# A minibinder against the chemotaxis protein CheW

The target is CheW, a bacterial adaptor protein that couples chemoreceptors to the kinase CheA.

Target sequence: MKSVIFTLGDKEYGVDISEVREVIRLRPITRIPDTADFVEGVISLRGKVVPLINLRVRLGMDKTVLPKTGRIIITRVDSHSVGVIVDSVADVVSLDQASVTPPDEMLKDAEYLVGVARIGERLIIMTDIGKLLRGDIGSHIKKVHDRVEIRKKE

Starting binder, 73 residues: SALEILKKLGALPFLKLLAEILEDIEEDDDEYGVTQRIKNGEYLWVRLFKDKNGDWYVKFKYNGKTYTEKINQ

A model of the two together, with the target as the first chain:
């Protein structure tokens, strides 16, 4: 399976390439008031409004200024495009699924955590970004999308 | 050419999208990545990048071989 590798802080994460549509540089973000803290705002992508999730905040990591090297991973959840802000996108790798070690018992409750893969000295935290974006985050994304669509119709 | 290889692989959706992407790219952008499913169900990682002269290129890997081509506008 092919995985897109991205970073948050000093750690590398992987997501199945089938969950990724596009990867773009950060662009101007329009903040939406009264949203959850992990909702950074929205961007325009070819005339469509795409909500952005700050993945550092979603995962409970320290808040930081969005790096200029930051990237947006565009994915689709159900019928909606969603962007996930990450520190960088490194490369695309091929992984044997048998090489992914399942999470230990202490981490089982993280639904989005698939396991850990090793590539030489690199440890890659494999994630299911669809699960990460569907639960509680999905309802917040839907609210943001609906609020923006109502304004455009006015 | 790389674009001809993409056509043969059934990547017509990416070829239709290419002009739209280039029109949407911000002035400061020098990189864009797109995943593209091809005829055999495999996913390609197709990169667009701009060199020092401001010229855009497409790049992807297929069957262990790397293809790169300058995009003519």
């Amino acid at each position: 399976m092919k995985s897109v590798i991205f970073t948050l802080g000093d750690k590398e994460y992987g997501v199945d390439i089938s969950e990724v549509r596009e990867v773009i540089r950060l662009r101007p973000i329009t903040r939406i008031p009264d949203t959850a803290d992990f909702v950074e705002g929205v961007i325009s992508l070819r005339g469509k409004v795409v909500p952005l999730i700050n993945l550092r905040v979603r995962l409970g990591m320290d808040k930081t200024v969005l790096p200029k090297t930051g990237r947006i991973i565009i994915t689709r959840v159900d019928s909606h495009s969603v962007g996930v802000i990450v520190d960088s996108v490194a490369d695309v790798v091929s992984l044997d699924q048998a090489s992914v070690t399942p999470p230990d018992e202490m981490l089982k409750d993280a639904e989005y955590l698939v396991g850990v893969a090793r590539i030489g000295e690199r440890l890659i935290i494999m994630t299911d970004i669809g699960k990460l974006l569907r639960g509680d985050i999905g309802s917040h994304i839907k609210k943001v999308h609906d609020r923006v669509e109502i304004r455009k119709k006015e | 050419s790389a674009l001809e290889i993409l056509k043969k692989l059934g990547a017509l959706p990416f070829l239709k999208l290419l002009a739209e992407i280039l029109e949407d790219i911000e002035e400061d952008d020098d990189e864009y990545g797109v995943t593209q499913r091809i005829k055999n169900g495999e996913y390609l990682w197709v990169r667009l990048f701009k060199d020092k002269n401001g010229d855009w290129y497409v790049k992807f890997k297929y069957n262990g071989k790397t293809y790169t081509e300058k995009i003519n506008q």

The site centres on the target strand from R21 to R25. A hydrophobic patch including target I17, V20, V23 and V92 lies to one side, and target R25, R27, R46 and R71 form a basic region. The binder pairs its first strand with the site, while its second strand, second helix and an acidic loop add contacts. All structures and outcomes here are computed, and none has been tested by experiment.

Each step makes replacements in the current lead, initially the starting binder, and is compared with it.

## The pairing strand and the second helix

Step 1 changes D to S at position 24, E to I at 31 and T to E at 35. D24 and E31 form salt bridges with target R27 and R71 respectively, D24 also touches target R46, and T35 rests on target I17 and V20 while hydrogen bonding to the target backbone. The combination is predicted to be very harmful, and no reliable pose emerges. Removing salt bridges and placing a charge beside hydrophobic residues could both contribute.

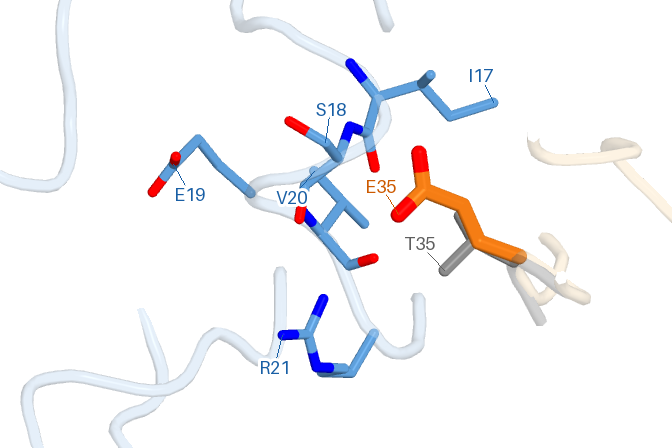
T to E at position 35, overlaid on the lead's pose near target I17, V20 and R21, with the old side chain gray, the new one orange and target residues blue. Only one of the repeated predictions is pictured each time, with dashes for its possible hydrogen bonds; the description keeps to bonds found in a majority of the models.

Step 2 tries D to N at position 24, V to Y at 34 and T to W at 35. D24 bridges to target R27, V34 grazes target R21 and E22, and T35 pairs with the backbone of target R21. The modelled interface deteriorates sharply. Y34 meets target R21 and W35 reaches target V4, I17, D91 and V92, but the backbone bonds at 35 and the salt bridge at 24 disappear. New contacts apparently cannot compensate for these losses.

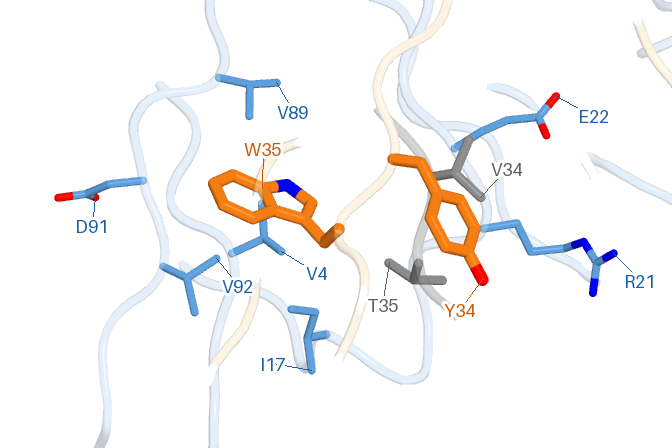
T to W at position 35 and V to Y at 34, with target V4, I17, R21, E22, D91 and V92.

## The acidic loop and the second strand

Step 3 changes D to S at position 29, a loop residue only marginally in contact with target R25 and R27. This is computed to be strongly unfavorable, leaving no dependable pose. Such light contacts explain little, though the aspartate may attract the arginines from a distance or shape the loop.

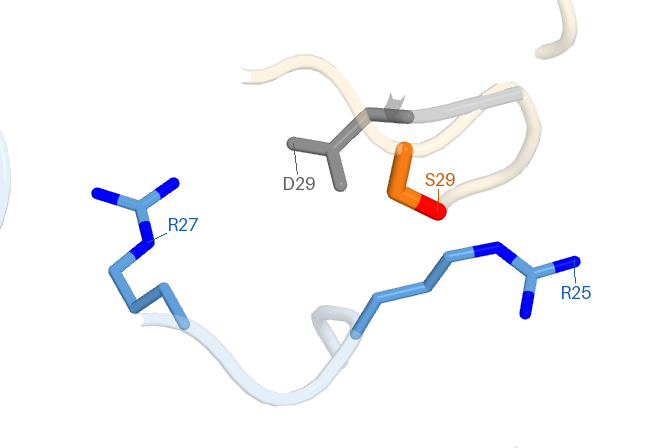
D to S at position 29, overlaid on the lead's pose beside target R25 and R27.

Step 4 makes E to L at position 42, which has no persistent contact with the target. The replacement is predicted to be harmful. L42 finds no partner either. Elsewhere, binder Y32 loses target E22, while binder I21 and D29 gain target R46 and R27 respectively. Any effect seems indirect.

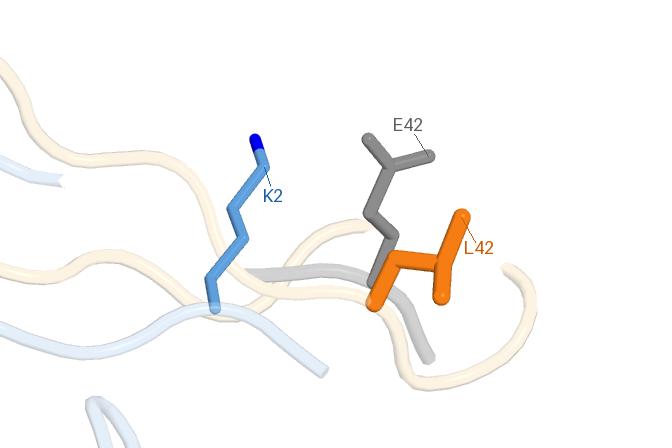
E to L at position 42, with target K2.

Step 5 replaces L with E at position 44, where the leucine just brushes target I17. The modelled interface deteriorates badly, and the binder cannot be placed with confidence. The leucine may support the binder's own fold, a role for which a charged side chain is poorly suited.

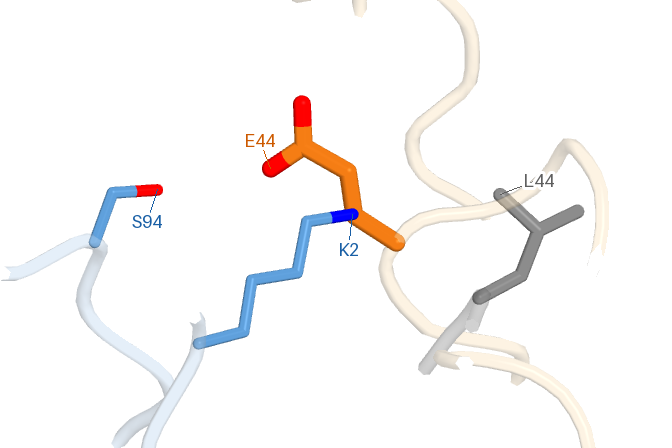
L to E at position 44, overlaid on the lead's pose near target K2 and S94.

## The paired strands and their surroundings

Step 6 combines I to D at position 21, Y to V at 32 and T to F at 35. I21 lightly touches target R46, Y32 hydrogen bonds to target E22 and R46 and lies against target I24, and T35 sits on target I17 and V20. The set is computed to be highly unfavorable, with no trustworthy pose. Valine cannot make the tyrosine's side-chain hydrogen bonds and phenylalanine may crowd the paired strands, but the effects cannot be separated.

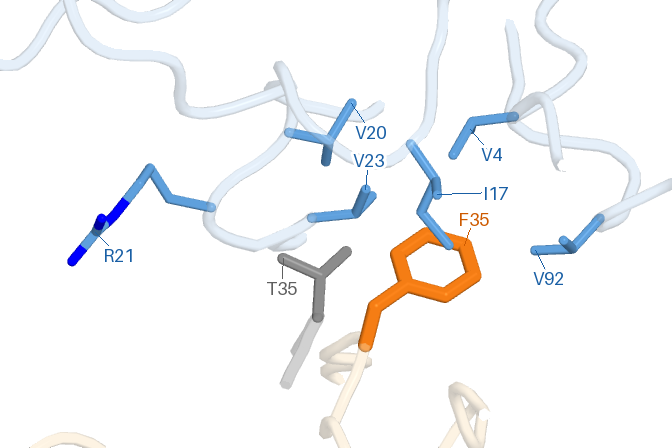
T to F at position 35, with target V4, I17, V20, R21, V23 and V92.

Step 7 changes G to A at position 33, whose backbone hydrogen bonds to that of target V23. The replacement is predicted to be helpful, and this variant becomes the current lead. The backbone bond persists, binder W45 gains target V4 and I17, and binder I21 settles against target R46. Alanine is less flexible than glycine and probably steadies the strand while adding little bulk.

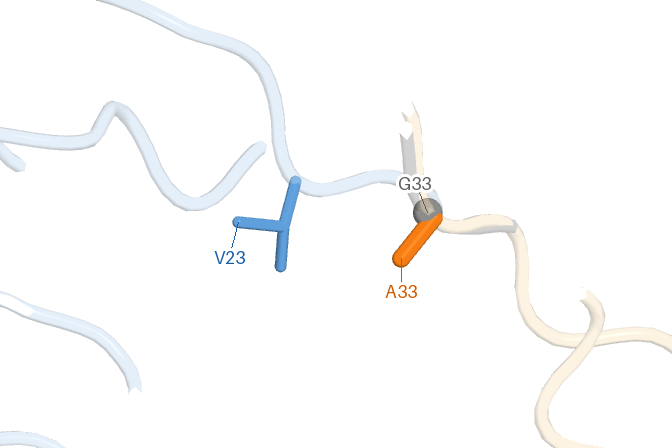
G to A at position 33, beside target V23.

Step 8 tries E to I at position 26, a loop residue that skims target R27 and P28. The predicted effect is severely harmful, and no convincing pose remains. The contacts alone do not account for this, but lost negative charge near the target's arginines might.

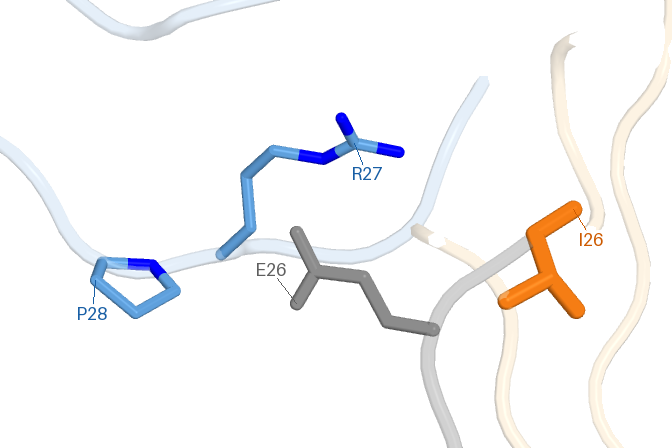
E to I at position 26, overlaid on the lead's pose beside target R27 and P28.

Step 9 makes A to E at position 33, W to R at 45 and N to D at 72. A33 pairs with target V23, W45 covers target V4, I17, V23, V89 and V92, and N72 has no lasting target contact. Together these are computed to be very unfavorable, and the binder has no reliable placement. Charges at 33 and 45 would face a hydrophobic surface, which is a plausible cause.

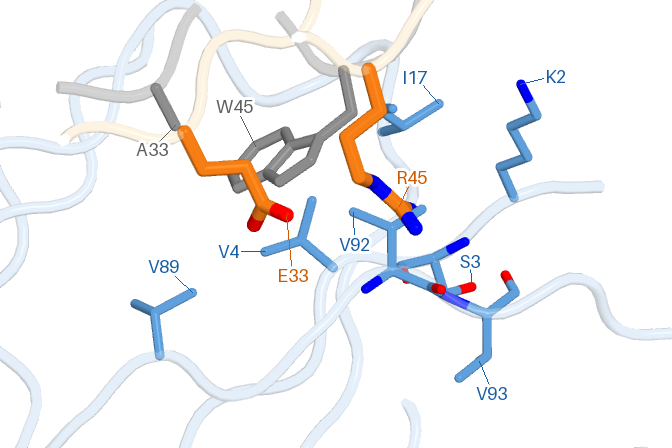
W to R at position 45 and A to E at 33, overlaid on the lead's pose near target V4, I17, V89 and V92.

Step 10 changes D to F at position 28, Y to F at 43 and L to K at 44. D28 grazes target R25 and L44 grazes target I17, while Y43 lies on target I17 and S18 and bonds through its backbone to target K2. The modelled interface deteriorates greatly, without a credible pose. As in steps 3 and 5, a loop acid is removed and position 44 becomes charged, so the missing tyrosine hydroxyl need not be responsible.

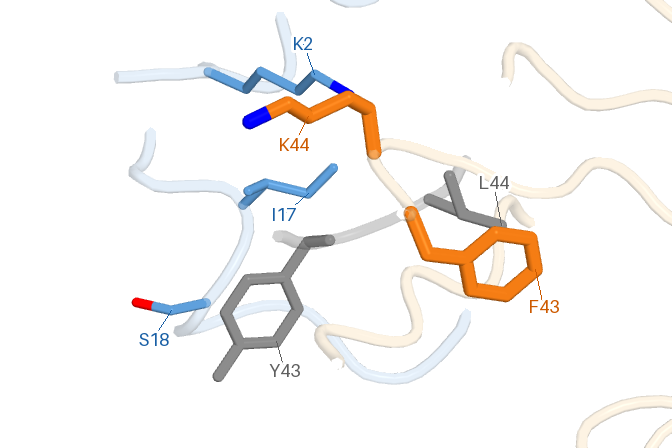
Y to F at position 43 and L to K at 44, overlaid on the lead's pose near target K2, I17 and S18.

Step 11 replaces T with V at position 35. The threonine touches target I17 and V20, hydrogen bonds to the V20 backbone and pairs with target R21. The modelled interface improves, and the valine is carried forward. V35 gives up the bond to V20, keeps the strand pairing and packs against I17, V20 and R21. Valine has nearly the shape of threonine, and a methyl in place of the hydroxyl probably suits these hydrophobic neighbours better.

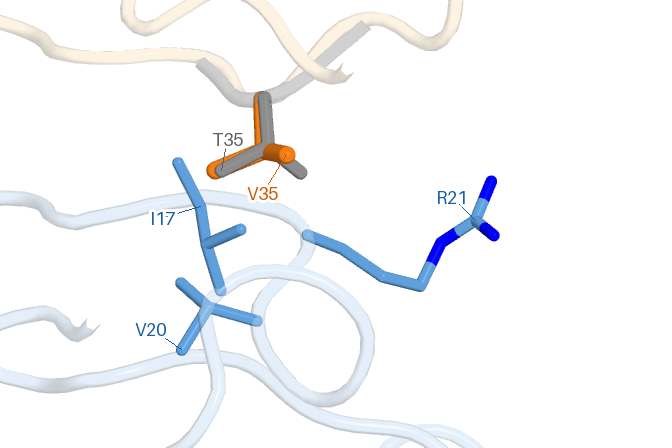
T to V at position 35, with target I17, V20 and R21.

Step 12 makes W to R at position 45 alone, where the indole ring now contacts target V4, V23, V89 and V92. This is predicted to be very harmful. R45 hydrogen bonds to the backbone of target A90 but keeps only V92 of those partners, and binder Y43 loses its bond to target K2. A slender, charged side chain seems a poor cover for this patch.

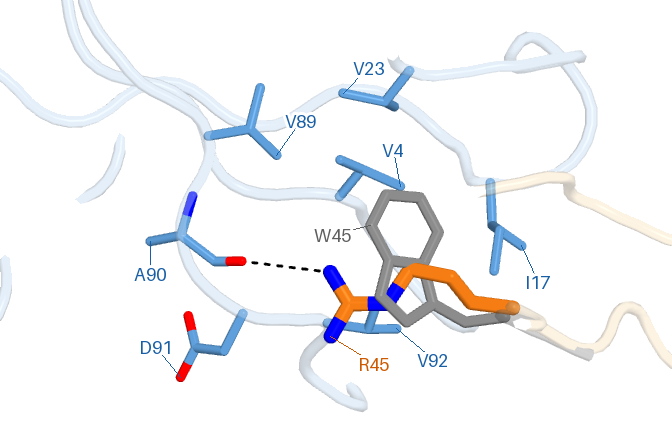
W to R at position 45, with target V4, V23, V89, A90 and V92.

Step 13 combines K to N at position 16, E to D at 31 and Y to R at 32. K16 has no regular target contact, E31 bridges to target R71, and Y32 contacts target E22, I24 and R46. The set is computed to be favorable, and all three replacements enter the current lead. N16 stays clear of the target and D31 keeps the bridge. R32 packs against E22 and I24 and forms a salt bridge with E22, despite lying near the like charges of target R27 and R46. Binder D28 gains a backbone bond to target R25, and binder V34 now touches E22. The new charge pair may help, though no replacement is tested alone.

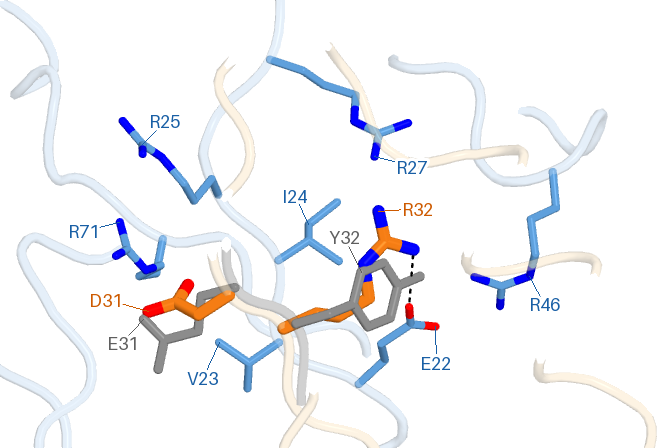
Y to R at position 32 and E to D at 31, with target E22, I24, R27, R46 and R71.

## The helix, loop and strand around target R46

Step 14 changes E to L at position 20, A to T at 33 and V to T at 35. E20 is in slight contact with target R46, A33 pairs with target V23, and V35 rests on target I17, V20 and R21. The modelled interface deteriorates markedly. L20 still only grazes R46, the strands stay paired and T35 regains hydrogen bonds to the target backbone. However, binder I21 loses its packing with R46, and binder R32 and V34 lose theirs with target E22. Undoing step 11 probably contributes, and a branched residue at 33 may fit poorly.

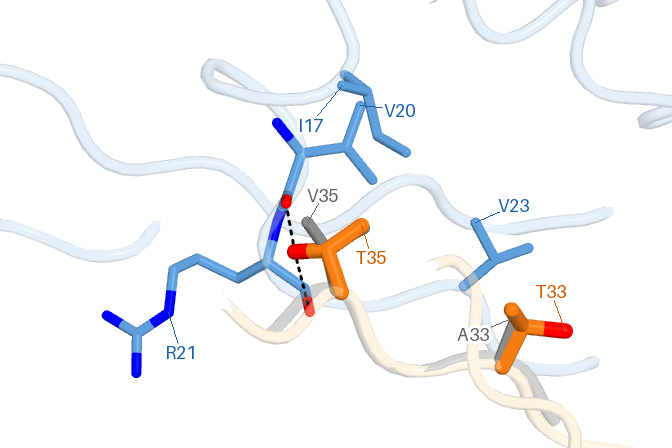
V to T at position 35 and A to T at 33, with target I17, V20, R21 and V23.

Step 15 tries D to V at position 24. The aspartate bridges to target R27, touches target R46 and hydrogen bonds to its backbone. The replacement is computed to be strongly unfavorable. V24 makes no stable target contact, and binder D28 loses its bond to target R25, although binder D29 picks up R27. The carboxylate appears to anchor the helix in a way valine cannot.

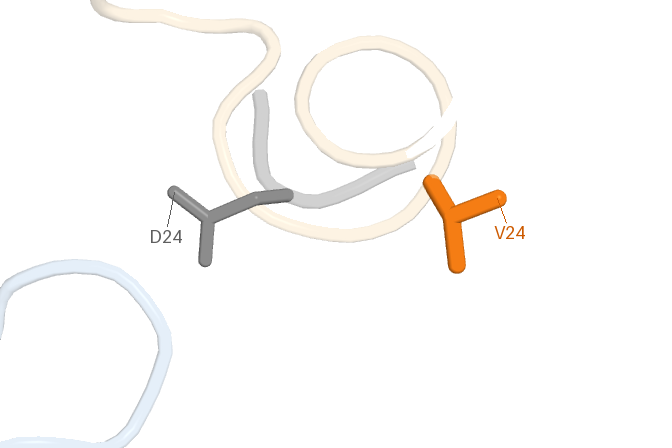
D to V at position 24, with the earlier binder overlaid on the new pose and no target residue near enough to draw.

Step 16 makes L to R at position 17, E to Q at 26 and N to P at 72. L17 leans on target R46, E26 lies against target R27, and N72 has no steady partner on the target. The combination is predicted to be highly harmful and yields no dependable pose. Adding positive charge and removing negative charge beside target arginines may both count against it.

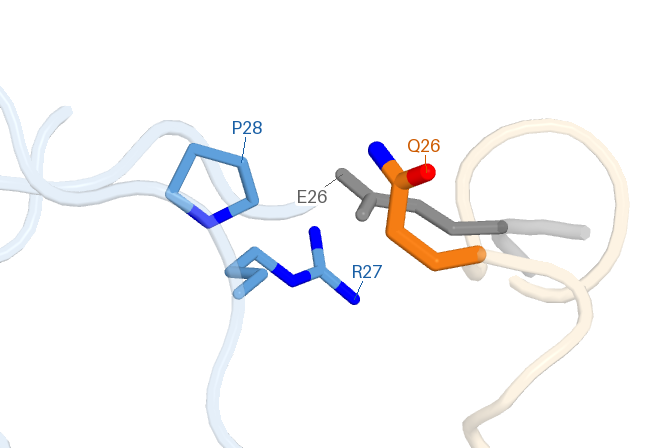
E to Q at position 26, overlaid on the lead's pose beside target R27 and P28.

Step 17 changes D to P at position 24, D to E at 29 and D to E at 31. D24 holds target R27 and R46, D29 skims target R25 and R27, and D31 bridges to target R71. The modelled interface deteriorates by a wide margin. E29 forms a salt bridge with R27, but P24 has no lasting target contact and E31 only grazes R25 and R71. Losing D24 is the likeliest cause, given step 15, and proline may also distort the helix.

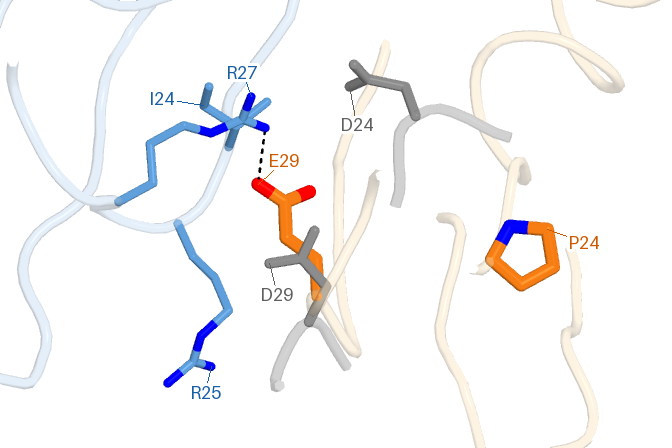
D to P at position 24 and D to E at 29, with the earlier binder overlaid on the new pose near target I24, R25 and R27.

## What CheW wants from a binder

The best design is the lead from step 13, carrying N16, D31, R32, A33 and V35. Its predicted interface is confident and much better than the starting one.

Final sequence: SALEILKKLGALPFLNLLAEILEDIEEDDDDRAVVQRIKNGEYLWVRLFKDKNGDWYVKFKYNGKTYTEKINQ

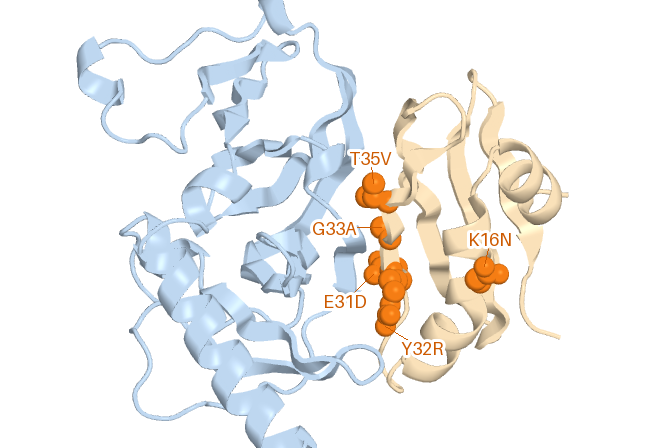
The final complex, with the target pale blue, the binder pale orange and side chains that differ from the start as orange spheres.

The predictions favor a binder strand paired with target R21 and V23, with compact nonpolar side chains: alanine at 33 and valine at 35. Beside it, they favor tryptophan at 45 over the target's hydrophobic patch, with binder Y43 against target I17 and S18.

For the basic region, they favor aspartate at 24 facing target R27 and R46, an acidic loop that keeps binder E26, D29 and D30, and an acid at 31 for target R71. Binder L17 and I21 pack against R46. Arginine at 32 pairs with target E22, though its benefit is seen only alongside other replacements.

The predictions argue against removing the acids at 24, 26, 29 or 42, and against charge at 44 or 45. Larger residues at 33 and 35 also appear only in poorer designs, although always together with other changes.